Nanobody variants against ribosomal protein uL22

A lysine on a helix of the target, large ribosomal subunit protein uL22, stands out at this site: the starting nanobody meets it with a salt bridge, hydrogen bonds and packing. Around it lie arginines and a loop rich in leucine and alanine. Nothing here has been measured, and all structures and effects on binding are computed.

Target sequence: MEFKAKIMNLRASPRKLKLVADLVRGKKLAEALQQLDASLLALAQPVVKLLRSAEANAKNNHKFGEGVLWVSKIEVGQGPVLKRWRPAARGSAHPIRRPMAHLKLELSDINPKSKTKVATKK

Starting nanobody: QLQLVESGGGLVQAGGSMRLSCAASGFVEIEMMGWHRQAPGKQRELVAKIVDGDAYYDDSVKGRFTISRDNTKNTVYLQMNSLKVEDTAVYYCAALLSDSEDNNPYWGQGTQVTVSS

Computed backbone of the complex, before any changes:
């Protein structure tokens, strides 16, 4: 059984979110949450929020209360990059960039390391 | 470069309230602003942060502390209510720039919060 959750257009760098995603991919949910809490990573909390959302879905909607869940899939997609200008001294303007990302994940009751894995380039 | 200016710390009795402020200087886009604290002899720990408008709190402060951000001033606030002696620590402002290449935030110099019984 798989339990999905996503956040679209999160105002955060996809590259930095990928670093967080890599820490938890393939782990037991409990270990993933513990590692993110201990890491103090600035962008860990959107990932924690999404992990807990999928867990709540599993427990509340599907009666999956006592099983072990695994982070079987976690993907970070590139969202739009907003370019903005702010006024600066002497009539000039400074460009700013507002990167966005998509964060999608899947929890499974099957240990992903027990599956045959095919490397997929994105 | 980014400068973080913290204010609002000091001495307060248990059960009291205090508000911390942290202003970020410069023409920058900030992905995260938040507060960490370090009590004597302990490691620095998360108190609260805002990412994409969503607030996150450590369990020890939920219901007592409120974080908010004024994006027009690049300023983050921490309203601390029902303060306990255990909340005594140096409180550090943190900010993560959108343009940074890693997840290492900028840190303020810290402000002392002391809660007396």
């Amino acid at each position: 059984m798989e339990f999905k959750a996503k956040i679209m257009n999160l105002r955060a760098s996809p590259r930095k979110l990928k670093l967080v995603a890599d820490l938890v991919r393939g782990k037991k949910l409990a270990e993933a949450l513990q590692q993110l809490d201990a890491s103090l990573l600035a962008l860990a909390q959107p990932v924690v929020k999404l992990l807990r959302s999928a867990e709540a879905n599993a427990k509340n909607n599907h009666k999956f209360g006592e099983g072990v869940l695994w982070v079987s899939k976690i993907e970070v997609g590139q969202g739009p990059v907003l370019k903005r200008w702010r006024p600066a001294a002497r009539g000039s303007a400074h460009p700013i960039r507002r990167p966005m990302a998509h964060l999608k994940l899947e929890l499974s009751d099957i240990n992903p390391k027990s599956k045959t894995k095919v490397a997929t380039k994105k | 470069q980014l400068q973080l200016v913290e204010s609002g710390g000091g001495l307060v009795q248990a059960g009291g309230s205090m508000r911390l402020s942290c202003a970020a200087s410069g023409f920058v886009e900030i992905e995260m602003m938040g507060w960490h604290r370090q009590a004597p002899g302990k490691q620095r720990e998360l108190v609260a942060k805002i990412v994409d408008g969503d607030a996150y709190y450590d369990d020890s402060v939920k219901g007592r502390f409120t974080i908010s951000r004024d994006n027009t001033k690049n300023t983050v606030y921490l309203q601390m209510n029902s303060l306990k002696v255990e909340d005594t620590a140096v409180y550090y402002c943190a900010a993560l720039l959108s343009d940074s290449e890693d997840n290492n935030p900028y840190w303020g110099q810290g402000t002392q919060v002391t809660v007396s019984s």

Residues are numbered sequentially along each chain, not by an antibody scheme. The lysine is target K16, which pairs with E31 in the binder's CDR1 and is also held by CDR3. CDR2 reaches target L10 and R11 and the stretch from L41 to K49. Each design is made from the best design so far and compared with it, and a mutation is carried forward only where stated.

What does D102Q do in the binder's CDR3?

Prediction: It is strongly deleterious. Binder D102 only grazes target K16, yet with glutamine the nanobody cannot be placed reliably on the target. So slight a contact does not explain the result, though the negative charge may suit the basic surroundings or help shape the loop.

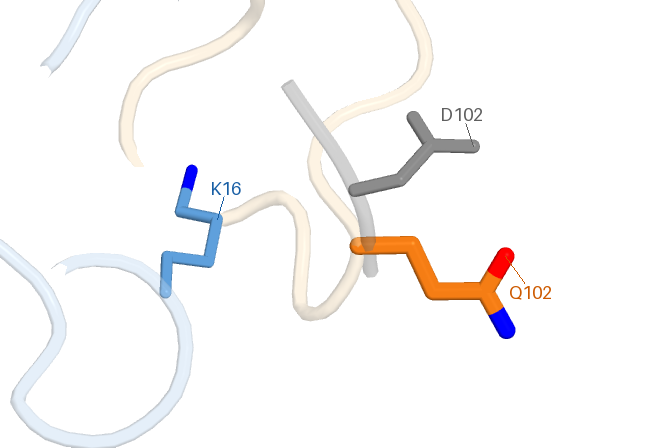
D102Q near target K16, with the old side chain gray, the new one orange and target residues blue. Here and below, any dashes link polar atoms that lie close in one sampled model; the text counts only contacts that most of the models share.

How does the same exchange fare in CDR2, as D52Q?

Prediction: The predicted effect is strongly negative. Binder D52 rests against target L10 and R11 and hydrogen-bonds to the R11 backbone, whereas the variant has no dependable pose. The longer side chain may not fit beside this target loop.

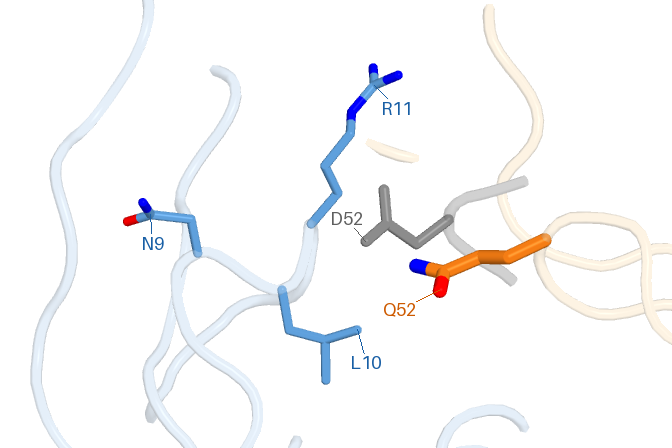
D52Q with target N9, L10 and R11.

What if a small CDR3 residue becomes a large aromatic one, S98W?

Prediction: The mutation is predicted to improve binding and is carried forward. Serine only brushes target S13, K16, R97 and P99. Tryptophan lies against target R11, A12, S13, R98 and P99, and its backbone hydrogen-bonds to K16. The broad ring probably covers surface that serine leaves exposed. Elsewhere, binder E31 and V51 gain contact with target L43, and binder L46 with target Q45. The salt bridge from binder D54 to target K49 is lost, as is the packing of binder F27 on target H94 and binder N103 on target K16.

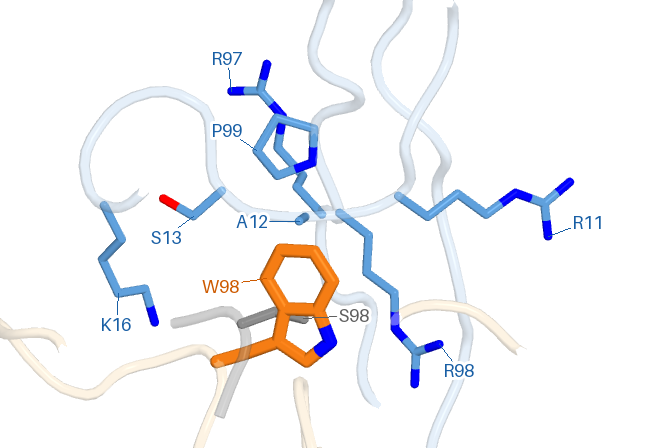
S98W among target R11, A12, S13, K16, R97, R98 and P99.

What follows when Y56I trades a CDR2 ring for a branched chain?

Prediction: This design is far inferior by the score. Binder Y56 spans Q45, P46 and K49 on a target helix, and with isoleucine no convincing complex emerges. Isoleucine is hydrophobic but presumably lacks the reach and flat face that suit this surface.

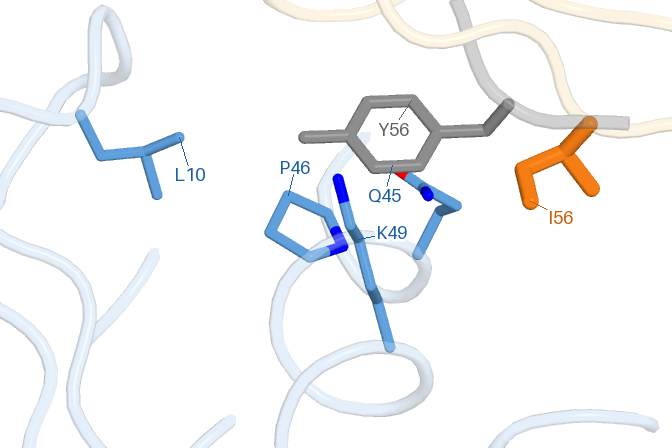
Y56I with target L10, Q45, P46 and K49.

What does an extra carbon do in CDR2, with V51I?

Prediction: The predicted effect is positive, and V51I joins S98W in the best design so far. Valine and isoleucine both sit against target L43 and P46, while binder P105 loses its contact with target A42. These contacts do not account for the gain, but isoleucine may fill the nonpolar space more snugly.

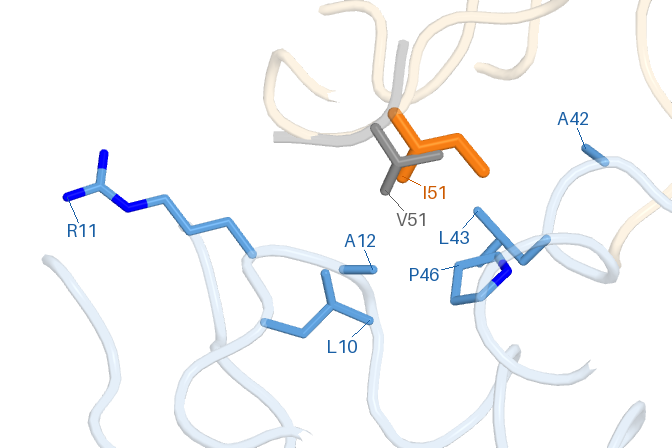
V51I with target L10, R11, A12, A42, L43 and P46.

What happens when the binder's own K49, in CDR2, becomes tyrosine?

Prediction: K49Y is predicted to impair binding severely. The lysine hydrogen-bonds to the backbone of target L41 and A42, and both bonds to and leans on target Q45. The variant finds no trustworthy pose. A flexible chain ending in an amine can serve several acceptors at once, which a rigid phenol probably cannot do here.

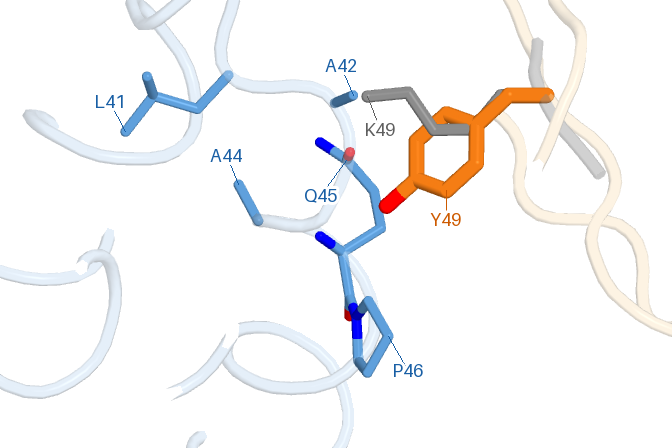
K49Y laid onto the earlier design's pose, with target L41, A42, A44, Q45 and P46.

And what of a ring without the hydroxyl, K49F?

Prediction: It is also strongly deleterious. Phenylalanine has no donor to replace the lysine's bonds to target L41, A42 and Q45, and the placement is again uncertain. Together the two rings suggest that the trouble is the missing amine or the added bulk, rather than the hydroxyl.

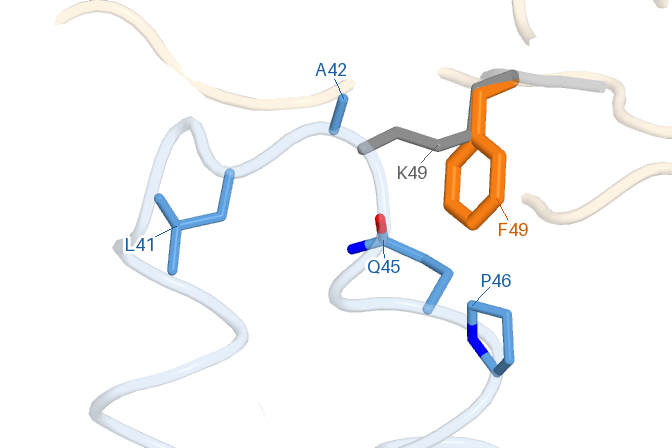
K49F laid onto the earlier design's pose, with target L41, A42, Q45 and P46.

How does E31D, a shorter acid in CDR1, compare?

Prediction: The design is far inferior by the score. Binder E31 forms a salt bridge with target K16, hydrogen-bonds to the S13 backbone and touches L43. With aspartate the complex is poorly defined. Since the charge is unchanged, the likely problem is reach.

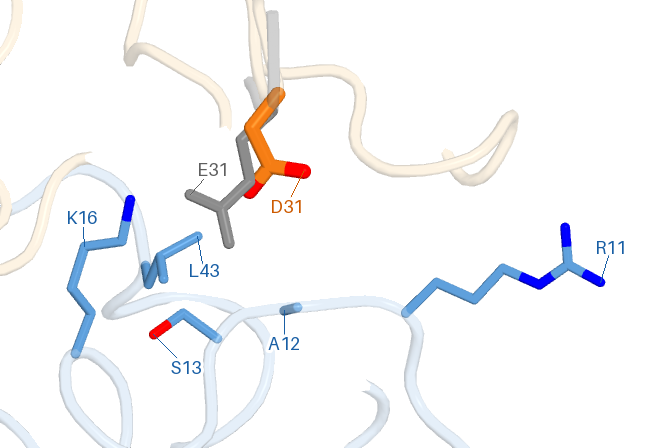
E31D laid onto the earlier design's pose, with target R11, A12, S13, K16 and L43.

What does S100D do by adding an acid to CDR3 near target K16?

Prediction: A large negative effect is predicted. Binder S100 hydrogen-bonds through its backbone to target K16, and the variant cannot be positioned with confidence. Opposite charges need suitable geometry, and aspartate may disturb a loop that already carries binder D99, E101 and D102.

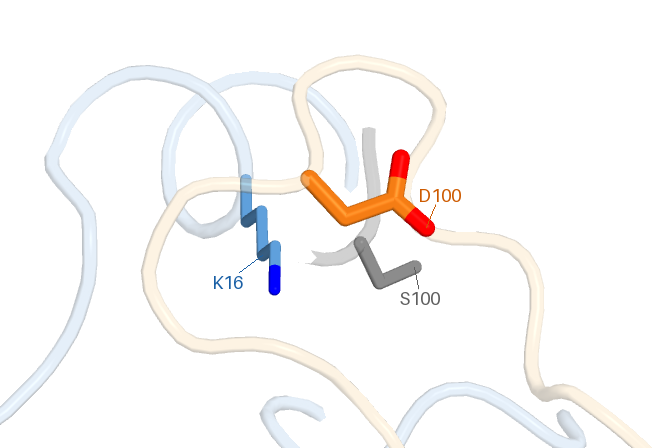
S100D beside target K16.

What about F27M, a flexible chain in place of a CDR1 ring?

Prediction: It is predicted to be neutral and is not kept. Although binder F27 touches target R86 and H94 in the starting design, it has no consistent contact in the best design so far. Methionine has none either, so there is probably little to gain or lose.

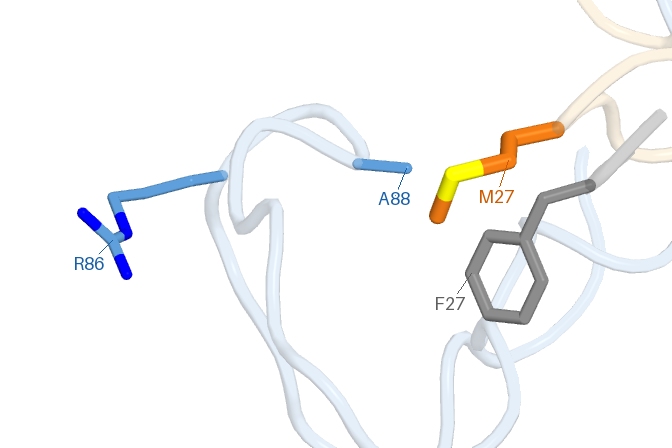
F27M with target R86 and A88.

How does methionine fare in CDR2, as I51M?

Prediction: It is predicted to impair binding greatly. Binder I51 nestles against target L43 and P46, while the methionine variant has no reliable pose. Valine and isoleucine both branch near the backbone, so this spot seems to prefer a compact shape to a long chain.

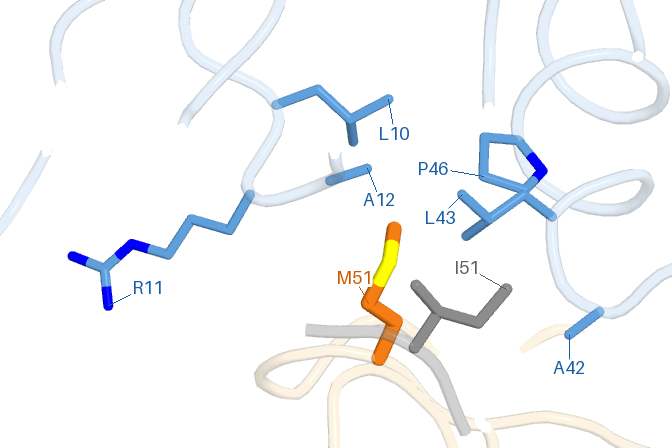
I51M with target L10, R11, A12, A42, L43 and P46.

What comes of an aromatic ring at binder position 52, D52Y?

Prediction: The mutation is strongly deleterious. Aspartate's contacts with target L10 and R11 give way to an uncertain complex. As with glutamine, a larger side chain may crowd the target loop.

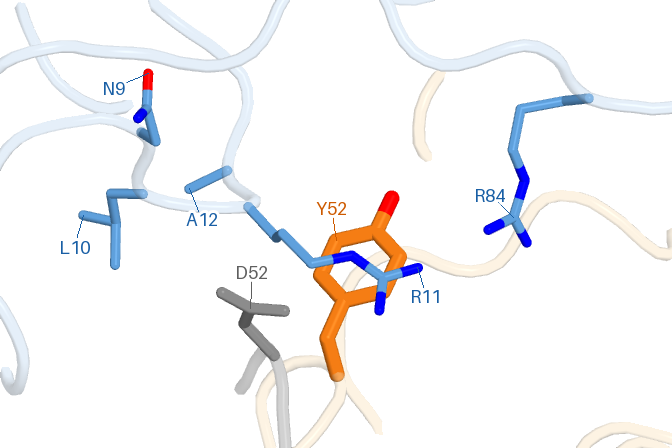
D52Y with target N9, L10, R11, A12 and R84.

What does reversing a CDR1 charge do, with E31R?

Prediction: The predicted effect is negative and large. The glutamate engages target S13, K16 and L43, and with arginine no credible pose is found. A long positive side chain would probably repel K16 and fit poorly where the acid sits.

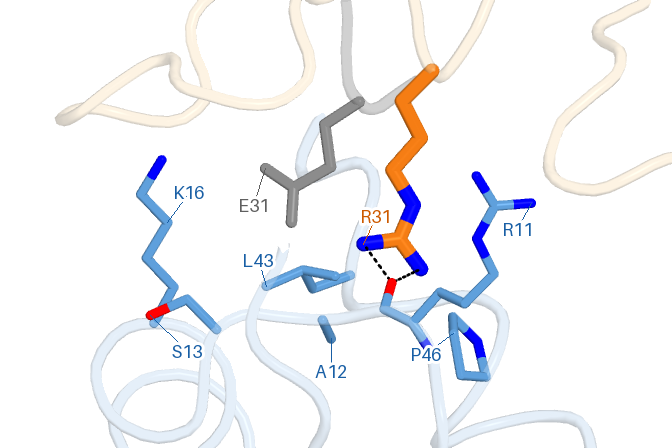
E31R with target R11, A12, S13, K16, L43 and P46.

What if binder position 52 has no side chain at all, D52G?

Prediction: This design is superior by the score, and D52G is carried forward with S98W and V51I. Glycine only skims target R11, giving up aspartate's packing on L10 and R11 and its bond to the R11 backbone. Binder N103 also loses a hydrogen bond to the backbone of target L43. Lost contacts do not explain a gain. Glycine may relieve crowding or ease the CDR2 turn, which would fit the results for glutamine and tyrosine.

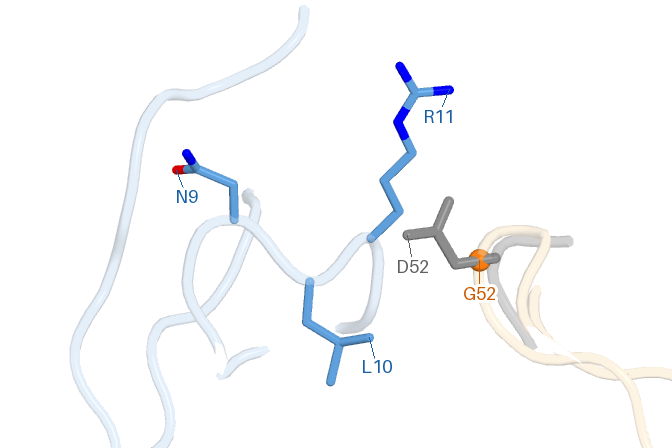
D52G with target N9, L10 and R11.

How does W98E fare, putting a CDR3 acid near the target's arginines?

Prediction: It is predicted to be strongly deleterious. Glutamate keeps the backbone hydrogen bond to target K16 but loses the ring's packing on target R11, A12, R98 and P99, and forms no salt bridge. Binder E31 gains contact with target A12 and S13, while binder R44 loses target L40 and binder L96 loses target K16 and L43. Covering this patch appears to matter more than matching its charge.

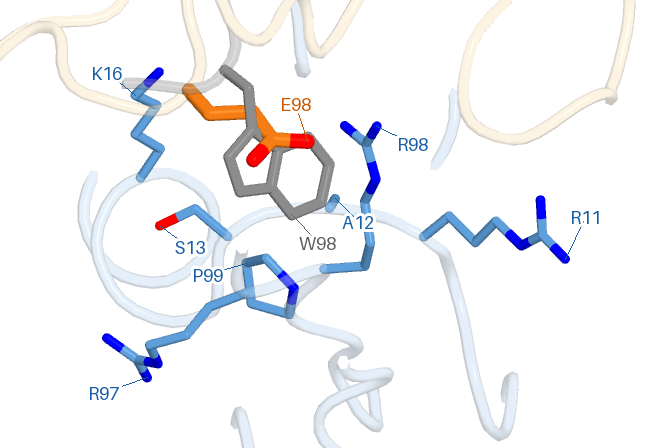
W98E among target R11, A12, S13, K16, R97, R98 and P99.

What does glycine do in CDR3, as N103G?

Prediction: The design is far inferior by the score. Binder N103 hydrogen-bonds to the backbone of target K16, lies against L41 and L43, and pairs backbone to backbone with A42. The variant has no well-defined pose, perhaps because glycine both removes the side-chain contacts and loosens the loop.

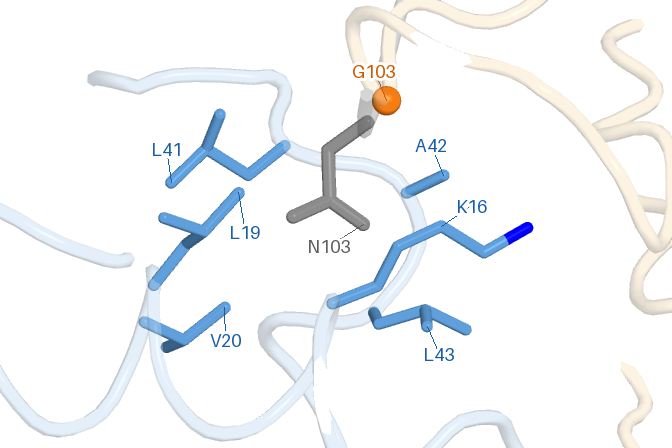
N103G laid onto the earlier design's pose, with target K16, L19, V20, L41, A42 and L43.

How does S100D behave now that the binder carries D52G?

Prediction: It is again predicted to impair binding severely. Here binder S100 bonds to target K16 through its hydroxyl as well as its backbone, and aspartate leaves the placement in doubt. The same result in both backgrounds suggests a local preference for the small, neutral residue.

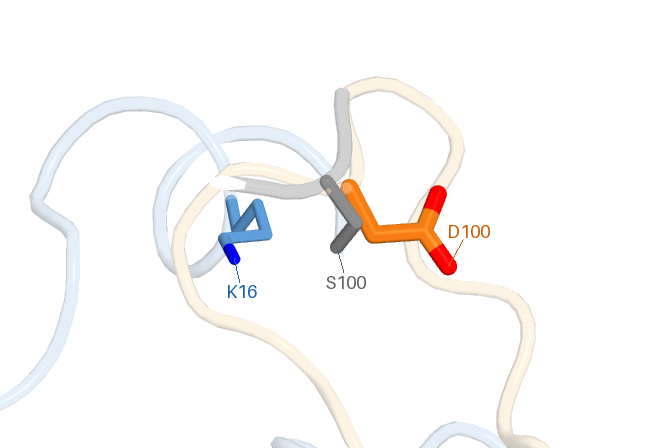
S100D laid onto the earlier design's pose, beside target K16.

What happens when D102Y puts a ring into CDR3?

Prediction: The predicted effect is strongly negative. Binder D102 makes only glancing contact with target R15 and K16, yet tyrosine yields no dependable complex. As with D102Q, direct contacts offer little explanation, and charge or loop shape may be responsible.

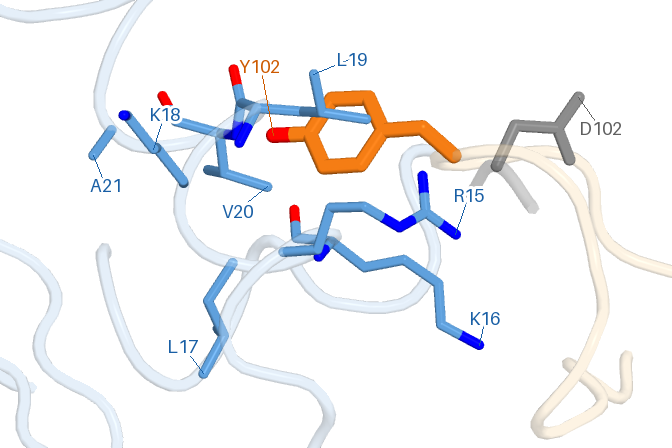
D102Y beside target residues R15 through A21.

The best design overall carries V51I, D52G and S98W. It is far superior to the start by the score, and its interface is predicted with moderate confidence.

Final nanobody: QLQLVESGGGLVQAGGSMRLSCAASGFVEIEMMGWHRQAPGKQRELVAKIIGGDAYYDDSVKGRFTISRDNTKNTVYLQMNSLKVEDTAVYYCAALLWDSEDNNPYWGQGTQVTVSS

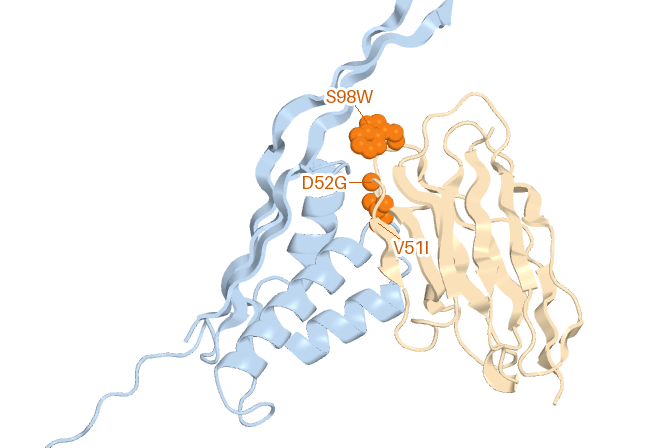
The whole final complex, with the target pale blue, the binder pale orange and the side chains changed by V51I, D52G and S98W as orange spheres.

What, then, does this target want from a binder? The predictions favor surrounding target K16 with well-placed polar partners: a glutamate at binder position 31, serine at 100, asparagine at 103 and the CDR3 backbone. They favor a lysine at binder position 49 to bond to the backbone of target L41 and A42. For packing, they favor tryptophan at 98 over target R11, A12, R98 and P99, isoleucine at 51 against target L43 and P46, and tyrosine at 56 along the target helix. Binder position 52 does best with glycine, and 102 with aspartate despite its slight contact.

On the binder, the predictions disfavor rings at 49, methionine at 51, larger side chains at 52, a shortened or reversed charge at 31, and loss of the ring at 56 or the side chain at 103. They also disfavor new acids at 98 and 100: even on this basic surface, a negative charge seems to help only where the geometry suits it.